Designing a minibinder for a Gluconobacter cobalamin biosynthesis domain-containing protein

A phenylalanine on a helix, flanked by alanine and glutamate, marks the site on our target, a cobalamin biosynthesis domain-containing protein from Gluconobacter.

Target sequence: MIVAGIGCRPKVDEQSLLDLIMQVTSGRRFDRLAAPEFRKAEPAIPELAKRLNVELVWIDTESLMERQVECETHSAIAFEKTGFSSVAEACALAGAGPKSRLIVMRQSEKDVTCALAQSVET

Starting binder, 67 residues: SSEEEEEAEAAAEEEEEEGLSPEHKLKLEIAERMMILFTTLVKSGIITKKEFISLMKLLRAWVRSNN

Structure prediction before any mutation:
């Protein structure tokens, strides 16, 4: 299972999210879009998941905090504003399940971030 | 709650440093280095996850202070 985790500013544009996700995935299929629950009011996120025909999962703040220790990329501004130094990477890891690993570290463009994680195969 | 709304409003990972004082920018630079250090310490087993979370909370409080 491959999961794309995202972070974004409020009022994010759907095309900006799509553009970055396609760059990060290199146009390959992925199974889930994972987004932070504190962005659940953003209509672009569920609209994009529907457009891409992928499962949308919302990652709660507890899960974001639990996965911070496993993140590779950290932002001091995001940390100051939210308490989380990495949103996209934590979302990808949490959405891919326990013991998942990052396969693409955070990339950012304009007002959006995206990372990829892979589930453990057992 | 109003804490969740404040966090949601400010939660973009894509951020700008516009309008920040030189002192605040220095705090952010130090915080970034400290976050990397704390992450390395917990990954190495030198500190626990509980200690990591506590240190991160203190670091955030310091960054947000008006000193």
């Amino acid at each position: 299972m491959i999961v794309a985790g995202i972070g974004c500013r409020p009022k994010v544009d759907e095309q900006s999210l799509l553009d970055l996700i396609m760059q990060v995935t290199s146009g390959r299929r992925f199974d889930r879009l994972a987004a932070p629950e504190f962005r659940k009011a953003e209509p672009a996120i569920p609209e994009l998941a529907k457009r891409l025909n992928v499962e949308l999962v919302w990652i709660d703040t507890e899960s974001l905090m639990e996965r911070q220790v496993e993140c590779e990329t950290h932002s001091a501004i995001a940390f100051e504003k939210t308490g989380f130094s990495s949103v996209a990477e934590a979302c990808a890891l949490a959405g891919a399940g326990p013991k998942s690993r990052l396969i693409v570290m955070r990339q950012s463009e304009k007002d959006v971030t995206c990372a990829l994680a892979q589930s453990v195969e057992t | 709650s109003s804490e969740e709304e404040e966090e949601a409003e400010a939660a973009a990972e894509e951020e700008e440093e516009e309008g920040l004082s030189p002192e605040h920018k220095l705090k952010l630079e130090i915080a970034e280095r400290m976050m990397i250090l704390f992450t390395t310490l917990v990954k190495s087993g030198i500190i626990t996850k509980k200690e990591f979370i506590s240190l991160m909370k203190l670091l955030r409080a310091w960054v947000r202070s008006n000193n």

That phenylalanine is the target's F79, and the binder's second and third helices lie against it. Each round makes one or more mutations in the parent, the best binder so far, so mutated positions always belong to the binder. All structures are computed, and every outcome comes from comparing these predicted interfaces, with nothing measured.

We begin with A to I at position 8, a loop alanine that grazes the target's R39. How would you characterise the effect on binding? Neutral: predicted binding is about the same, and the parent stays. Isoleucine only brushes the target's F38 and R39, probably burying too little surface to matter.

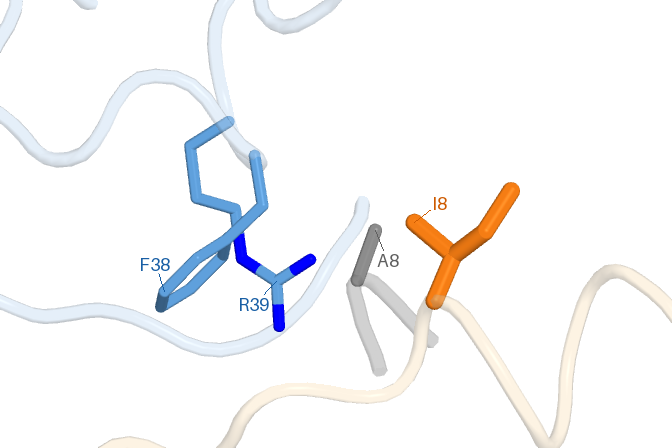
A to I at position 8, with the old side chain gray, the new one orange and the target's F38 and R39 blue. Each close-up shows one of several predicted models, with close polar atoms joined by dashes; the discussion ignores those that don't recur across predictions.

This round combines A to Y at position 12, M to V at 35, M to S at 56 and V to H at 63. Loop residue A12 skims the target's C8, R9, R39 and A78. In helix 2, M35 rests on the target's A76, F79 and S85, while in helix 3, M56 and V63 meet its F79 and E80 respectively. Does the set improve or worsen binding? It worsens predicted binding and is dropped. No reliable pose emerges. Shortening both methionines may uncover the target's aromatic ring, but no mutation can be blamed alone.

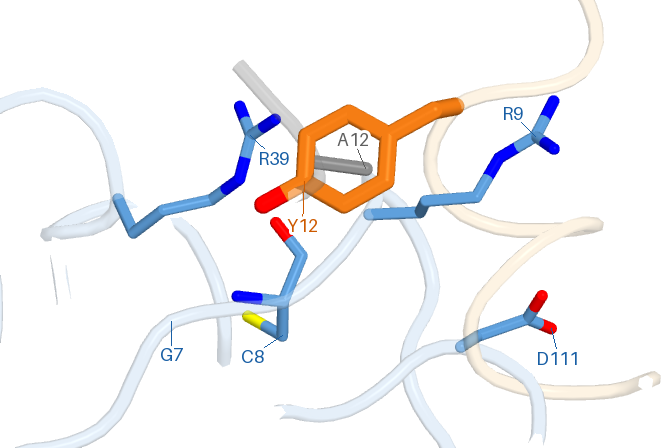
A to Y at position 12, laid onto the parent's pose near the target's C8, R9 and R39.

In helix 3, K49 lightly touches the target's E66 and V69. True or false: K to L at position 49 would boost affinity. False; predicted affinity stays level, and lysine remains. Leucine lies against the target's E66, and the binder's K43 gains a hydrogen bond to the target's V69 backbone. Losing a positive charge near glutamate may offset these gains.

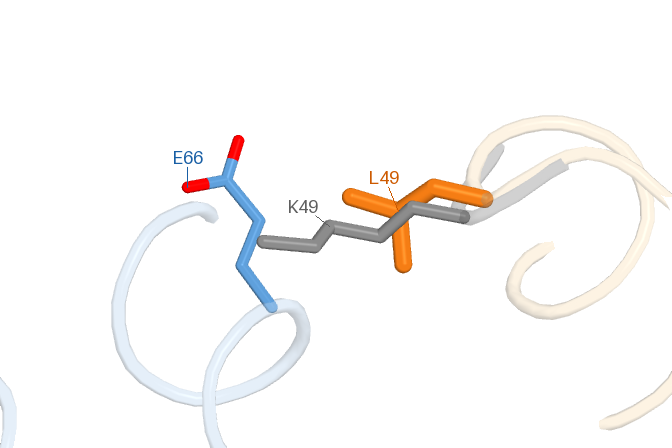
K to L at position 49 beside the target's E66, with the parent laid onto the new pose.

Take E to W at position 9, L to I at 28, F to L at 52 and R to N at 60. Loop residue E9 has no regular partner, L28 in helix 2 meets the target's A76 and E80, and F52 in helix 3 meets its V69. Further along, R60 hydrogen-bonds to the target's backbone at F79, E80 and K81. Is this an upgrade? No, a predicted downgrade, so the parent stands. The variant cannot be placed confidently. Asparagine is probably too short to replace arginine's bonds, though the other mutations may contribute.

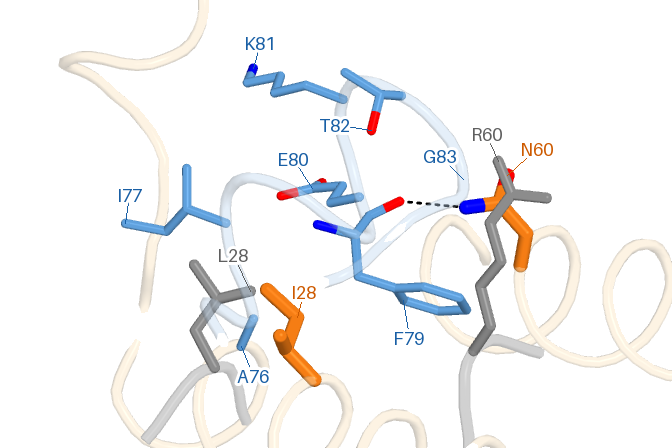
R to N at position 60 and L to I at 28, with target residues including A76, F79, E80 and K81.

Consider A to L at position 8, E to Q at 15, E to Y at 16 and L to I at 59. A8 grazes the target's R39, E15 and E16 in helix 1 both skim its I77, and L59 in helix 3 rests on its F79. With only these differences, would binding remain the same? Yes, roughly, in the prediction, and none is kept. The pose shifts, with Y16 hydrogen-bonding to the target's E80 and I59 still covering its F79, while L8 and Q15 lack partners. The new contacts bring no evident advantage.

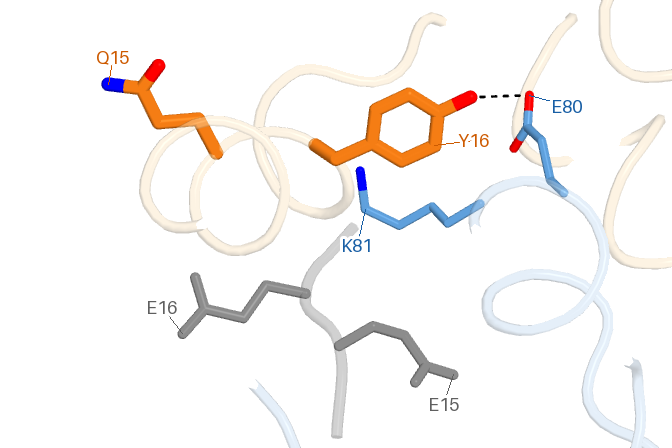
E to Y at position 16 and E to Q at 15, with the target's E80 and K81 and the parent laid onto the new pose.

Now try E to P at position 9, A to I at 11, E to D at 13 and E to S at 17. In the loop, E9 is free and A11 meets the target's F38. In helix 1, E13 hydrogen-bonds to the target's T113 and A88 backbone, and E17 leans on its I77. What is the effect? Neutral: modelled binding hardly changes, and the parent stays. The binder shifts, leaving all four new residues without lasting contacts, which suggests the old ones are dispensable.

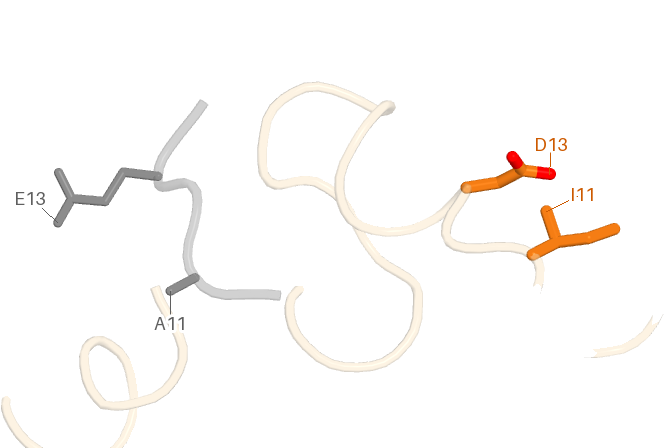
E to D at position 13 and A to I at 11, with the parent laid onto the new pose and no target residue close enough to draw.

E14 in helix 1 just reaches the target's R9. Can you tell whether E to I at position 14 improves or worsens binding? Neither; it is predicted to be neutral and is set aside. Isoleucine settles against the target's D111, and the binder's E13 against the target's A78. An aspartate probably offers isoleucine little hydrophobic reward.

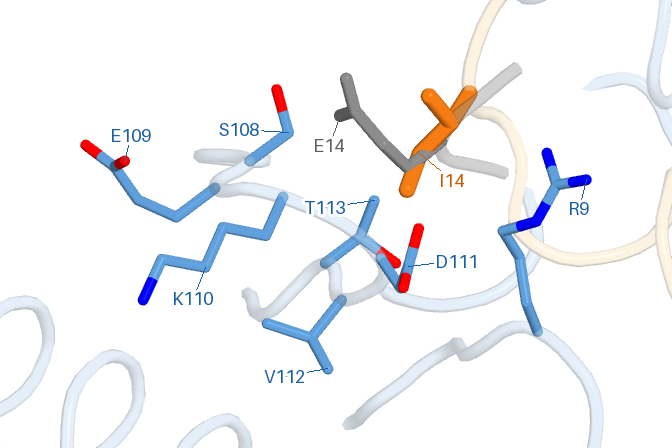
E to I at position 14, with the target's R9 and S108 through T113.

Its neighbour E15 skims the target's S75 and I77. True or false: E to V at position 15 would raise affinity. False; computed affinity holds level, and glutamate stays. Valine makes a chemically suitable contact with the target's I77, but perhaps too small a one to count.

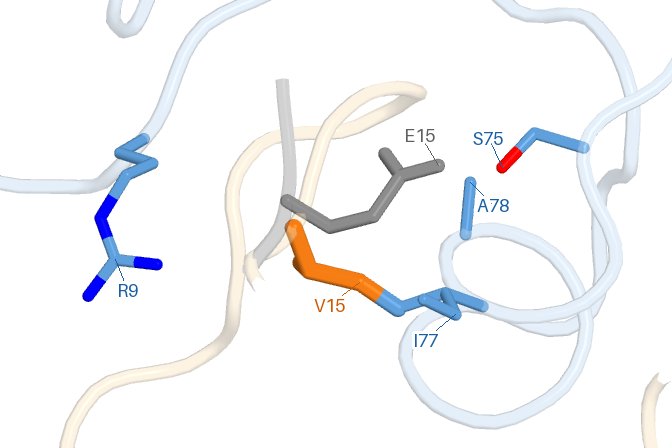
E to V at position 15, near the target's R9, S75, I77 and A78.

V42 in helix 2 presses against the target's V69. Is V to A at position 42 an upgrade? Yes, a large predicted upgrade, and this becomes the parent. Alanine only grazes V69. The binder's M35 and I36 now reach the target's H74, M35 leaves the target's S85, and the binder's E7 meets the target's P10. Removing bulk may let the helix seat better, and alanine also favors helices more than beta-branched valine does.

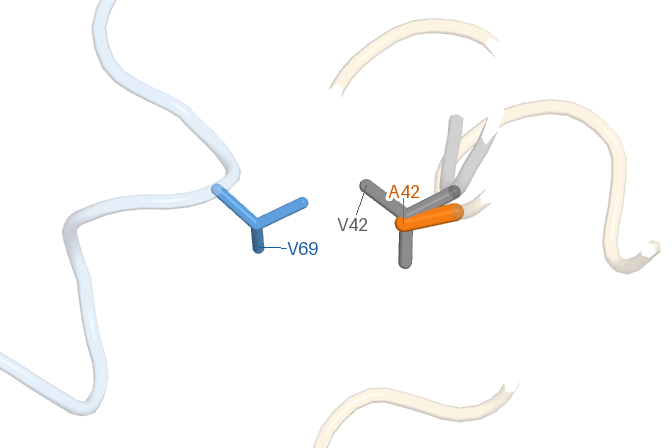
V to A at position 42, opposite the target's V69.

Loop residue E5 has no consistent contact with the target. If E to A at position 5 were the only difference, would binding remain the same? No, it is predicted to decrease, so glutamate stays. Alanine has no partner either, yet the binder's M35 and T39 lose the target's H74, and its K49 loses a bond to the target's E66 backbone. Local contacts do not explain these distant effects.

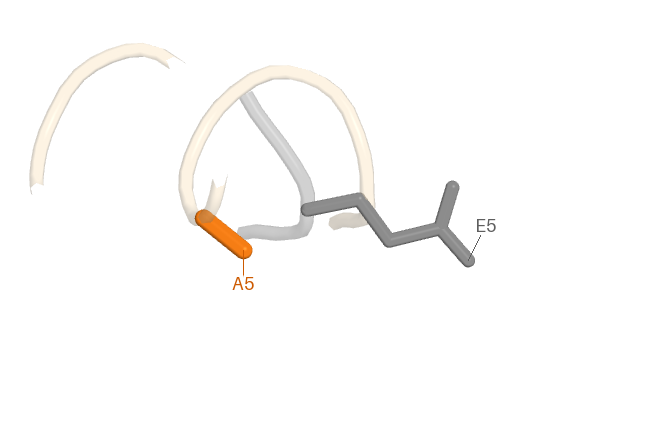
E to A at position 5, with no target residue close enough to draw.

Next come E to T at position 9, E to Y at 14, H to S at 24 and M to Q at 35. E9 brushes the target's K81, and E14 its R9 and K110. In helix 2, H24 hydrogen-bonds to the target's E80, and M35 lies across its H74, A76 and F79. How would you characterise the effect? Strongly unfavorable: predicted binding suffers greatly, and the set is discarded. There is no trustworthy pose. A polar amide at 35 and a shorter reach at 24 are plausible causes, but neither is isolated.

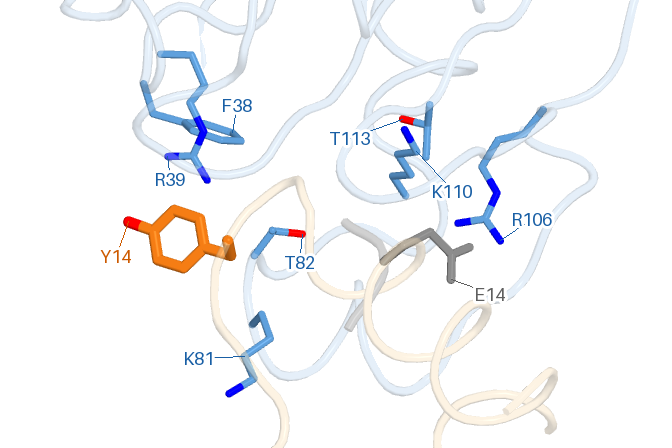
E to Y at position 14, laid onto the parent's pose, with target residues including F38, R39, R106 and K110.

The parent's M35 still spans the target's H74, A76 and F79. Does M to I at position 35 improve or worsen binding? It improves predicted binding, and I35 joins A42 in the parent. Isoleucine keeps the target's H74 and F79 and trades A76 for S85. The binder's A42 closes onto the target's V69 and its K43 forms a salt bridge with the target's E72, although its I36 and T39 leave H74. A stiffer hydrophobic side chain may fit here with less loss of freedom.

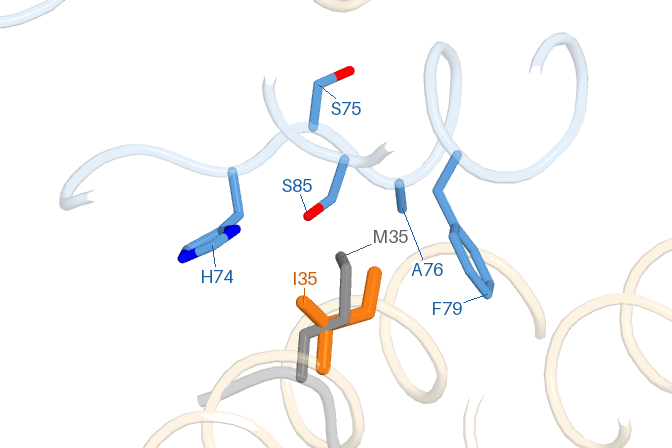
M to I at position 35, among the target's H74, A76, F79 and S85.

Loop residue E6 has no stable partner on the target. True or false: E to F at position 6 would boost affinity. False; expected affinity is about level, and the parent is unchanged. The pose moves, but the ring finds no lasting contact, so it presumably adds no buried surface.

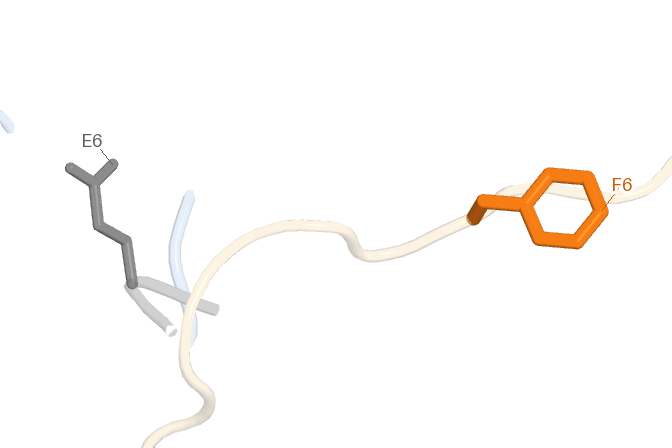
E to F at position 6, with the parent laid onto the new pose and no target residue near enough to show.

A31 in helix 2 lightly touches the target's A76. Is A to Y at position 31 an upgrade? No, a large predicted downgrade, and alanine stays. Tyrosine lies against the target's E80, while the binder's R60 loses its packing there and its R64 loses a hydrogen bond to that residue's backbone. Despite gains elsewhere, the bulky ring seems to crowd out helix 3.

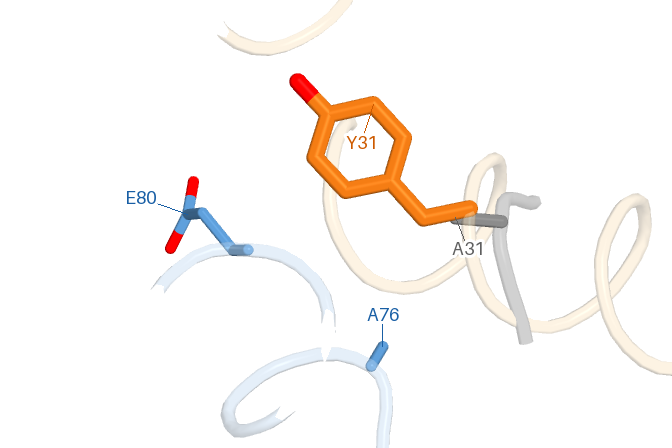
A to Y at position 31, beside the target's A76 and E80.

In this parent, loop residue A8 makes no regular target contact. If A to M at position 8 were the only difference, would binding remain the same? Yes, it is predicted to stay much the same, so alanine is retained. Methionine also goes unpartnered, though the binder's E13 gains contact with the target's A78 and R106. As with isoleucine and leucine, extra bulk here seems to have little to grip.

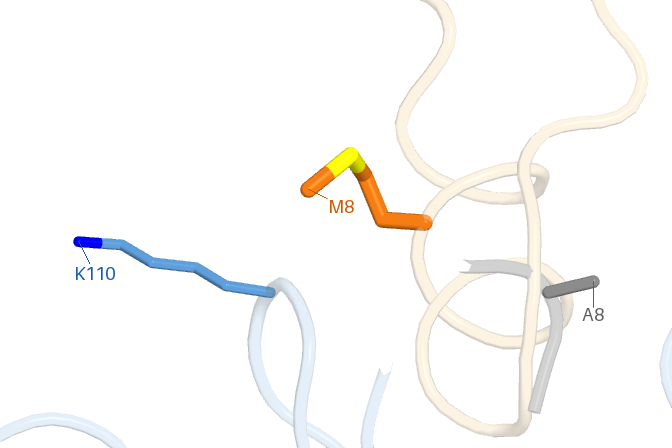
A to M at position 8 near the target's K110, with the parent laid onto the new pose.

This round makes E to D at position 16, K to R at 27, I to M at 35 and V to I at 63. E16 forms a salt bridge with the target's R9, and K27 in helix 2 has no steady partner. I35 meets the target's H74, F79 and S85, and V63 its E80. What is the effect? Strongly unfavorable: modelled binding falls sharply, and the parent stands. D16 loses the bridge, R27 stays free, and M35 and I63 add the target's A76 and F79 respectively. Undoing the helpful isoleucine and shortening the acid may both cost something, but their shares are unknown.

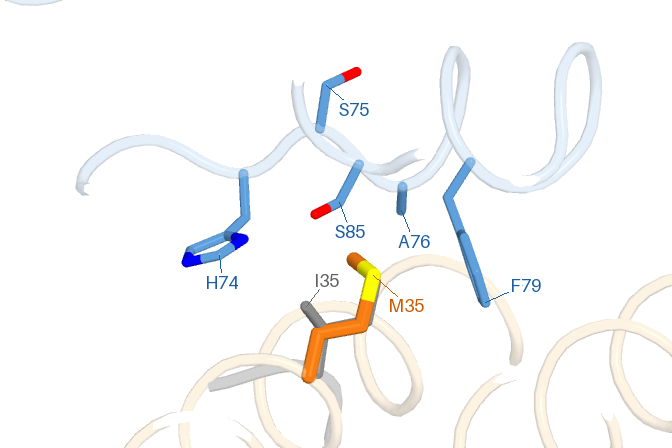
I to M at position 35, among the target's H74, A76, F79 and S85.

E32 in helix 2 skims the target's H74 and A76. Can you tell whether E to N at position 32 improves or worsens binding? Neither; the prediction looks neutral, and glutamate stays. Asparagine touches the same residues just as lightly, suggesting that this charge matters little.

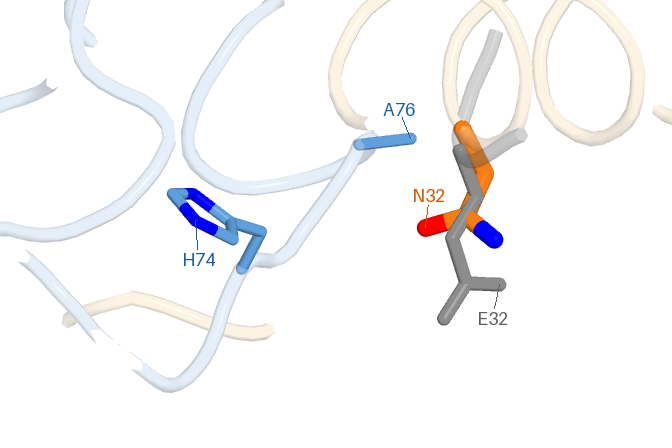
E to N at position 32, near the target's H74 and A76.

Consider E to D at position 4, E to G at 9, A to G at 11 and E to D at 13. Loop residues E4 and E9 lack partners, A11 rests on the target's D111 and V112, and E13 forms a salt bridge with its R106. True or false: this set would boost affinity. True, predicted affinity goes up, and all four are kept. D13 holds the bridge and adds the target's S75, the glycines make only glancing contacts, and D4 stays free. The binder's N67 gains a hydrogen bond to the target's E80. A more flexible loop may help helix 1 settle, but no single mutation can take the credit.

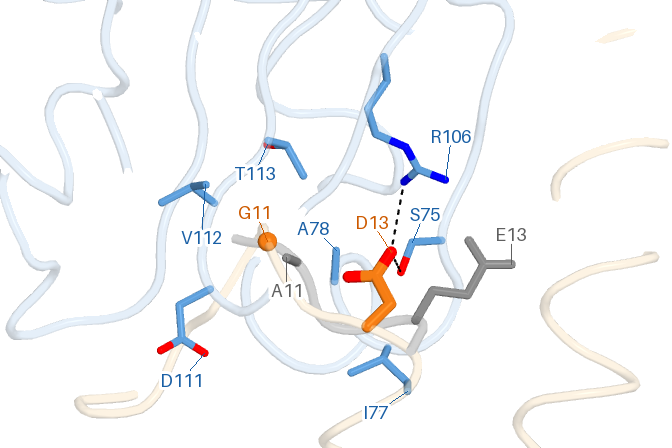
E to D at position 13 and A to G at 11, with target residues including S75, R106, D111 and T113.

That design is the best overall and is predicted to bind far better than the start. It carries D4, G9, G11, D13, I35 and A42.

Final sequence: SSEDEEEAGAGADEEEEEGLSPEHKLKLEIAERMIILFTTLAKSGIITKKEFISLMKLLRAWVRSNN

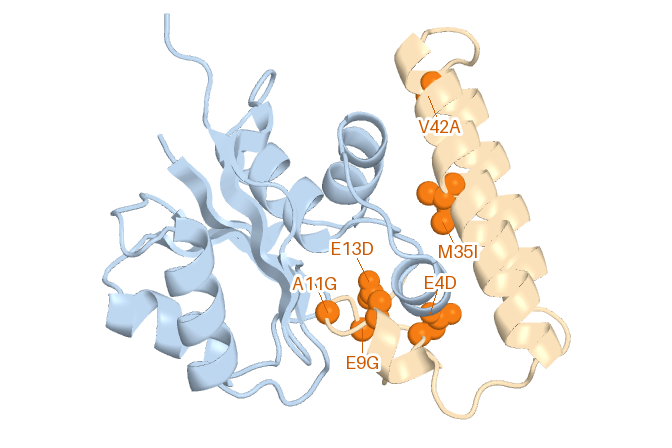
The final complex, with the target pale blue, the binder pale orange and side chains that differ from the start as orange spheres.

What does this target want from a binder? The predictions favor hydrophobic cover for its F79, supplied by the binder's I35, M56 and L59, with isoleucine preferred over methionine at 35. Around the target's V69, they favor a small alanine at binder position 42, alongside T39, K43 and F52. The binder's L28 adds hydrophobic contact with the target's A76 and I77, and its I53 with the target's M65.

Polar contacts border this core. The binder's long R60 and R64 bond to the target's backbone around E80, and its H24 and N67 also hydrogen-bond to that glutamate. Acids at binder positions 13 and 16 pair with the target's R106 and R9, and lysine at 43 pairs with its E72, although no single mutation tests these roles.

The predictions argue against a bulky ring at binder position 31 and, for unclear reasons, alanine at 5. Small or polar replacements at 35, 56 and 60 deserve caution, though they appear only in combinations. Hydrophobic replacements at 6, 8, 14, 15 and 49 bring no predicted gain. The clearest predicted gains come from adjusting size and shape where helix 2 already meets the target.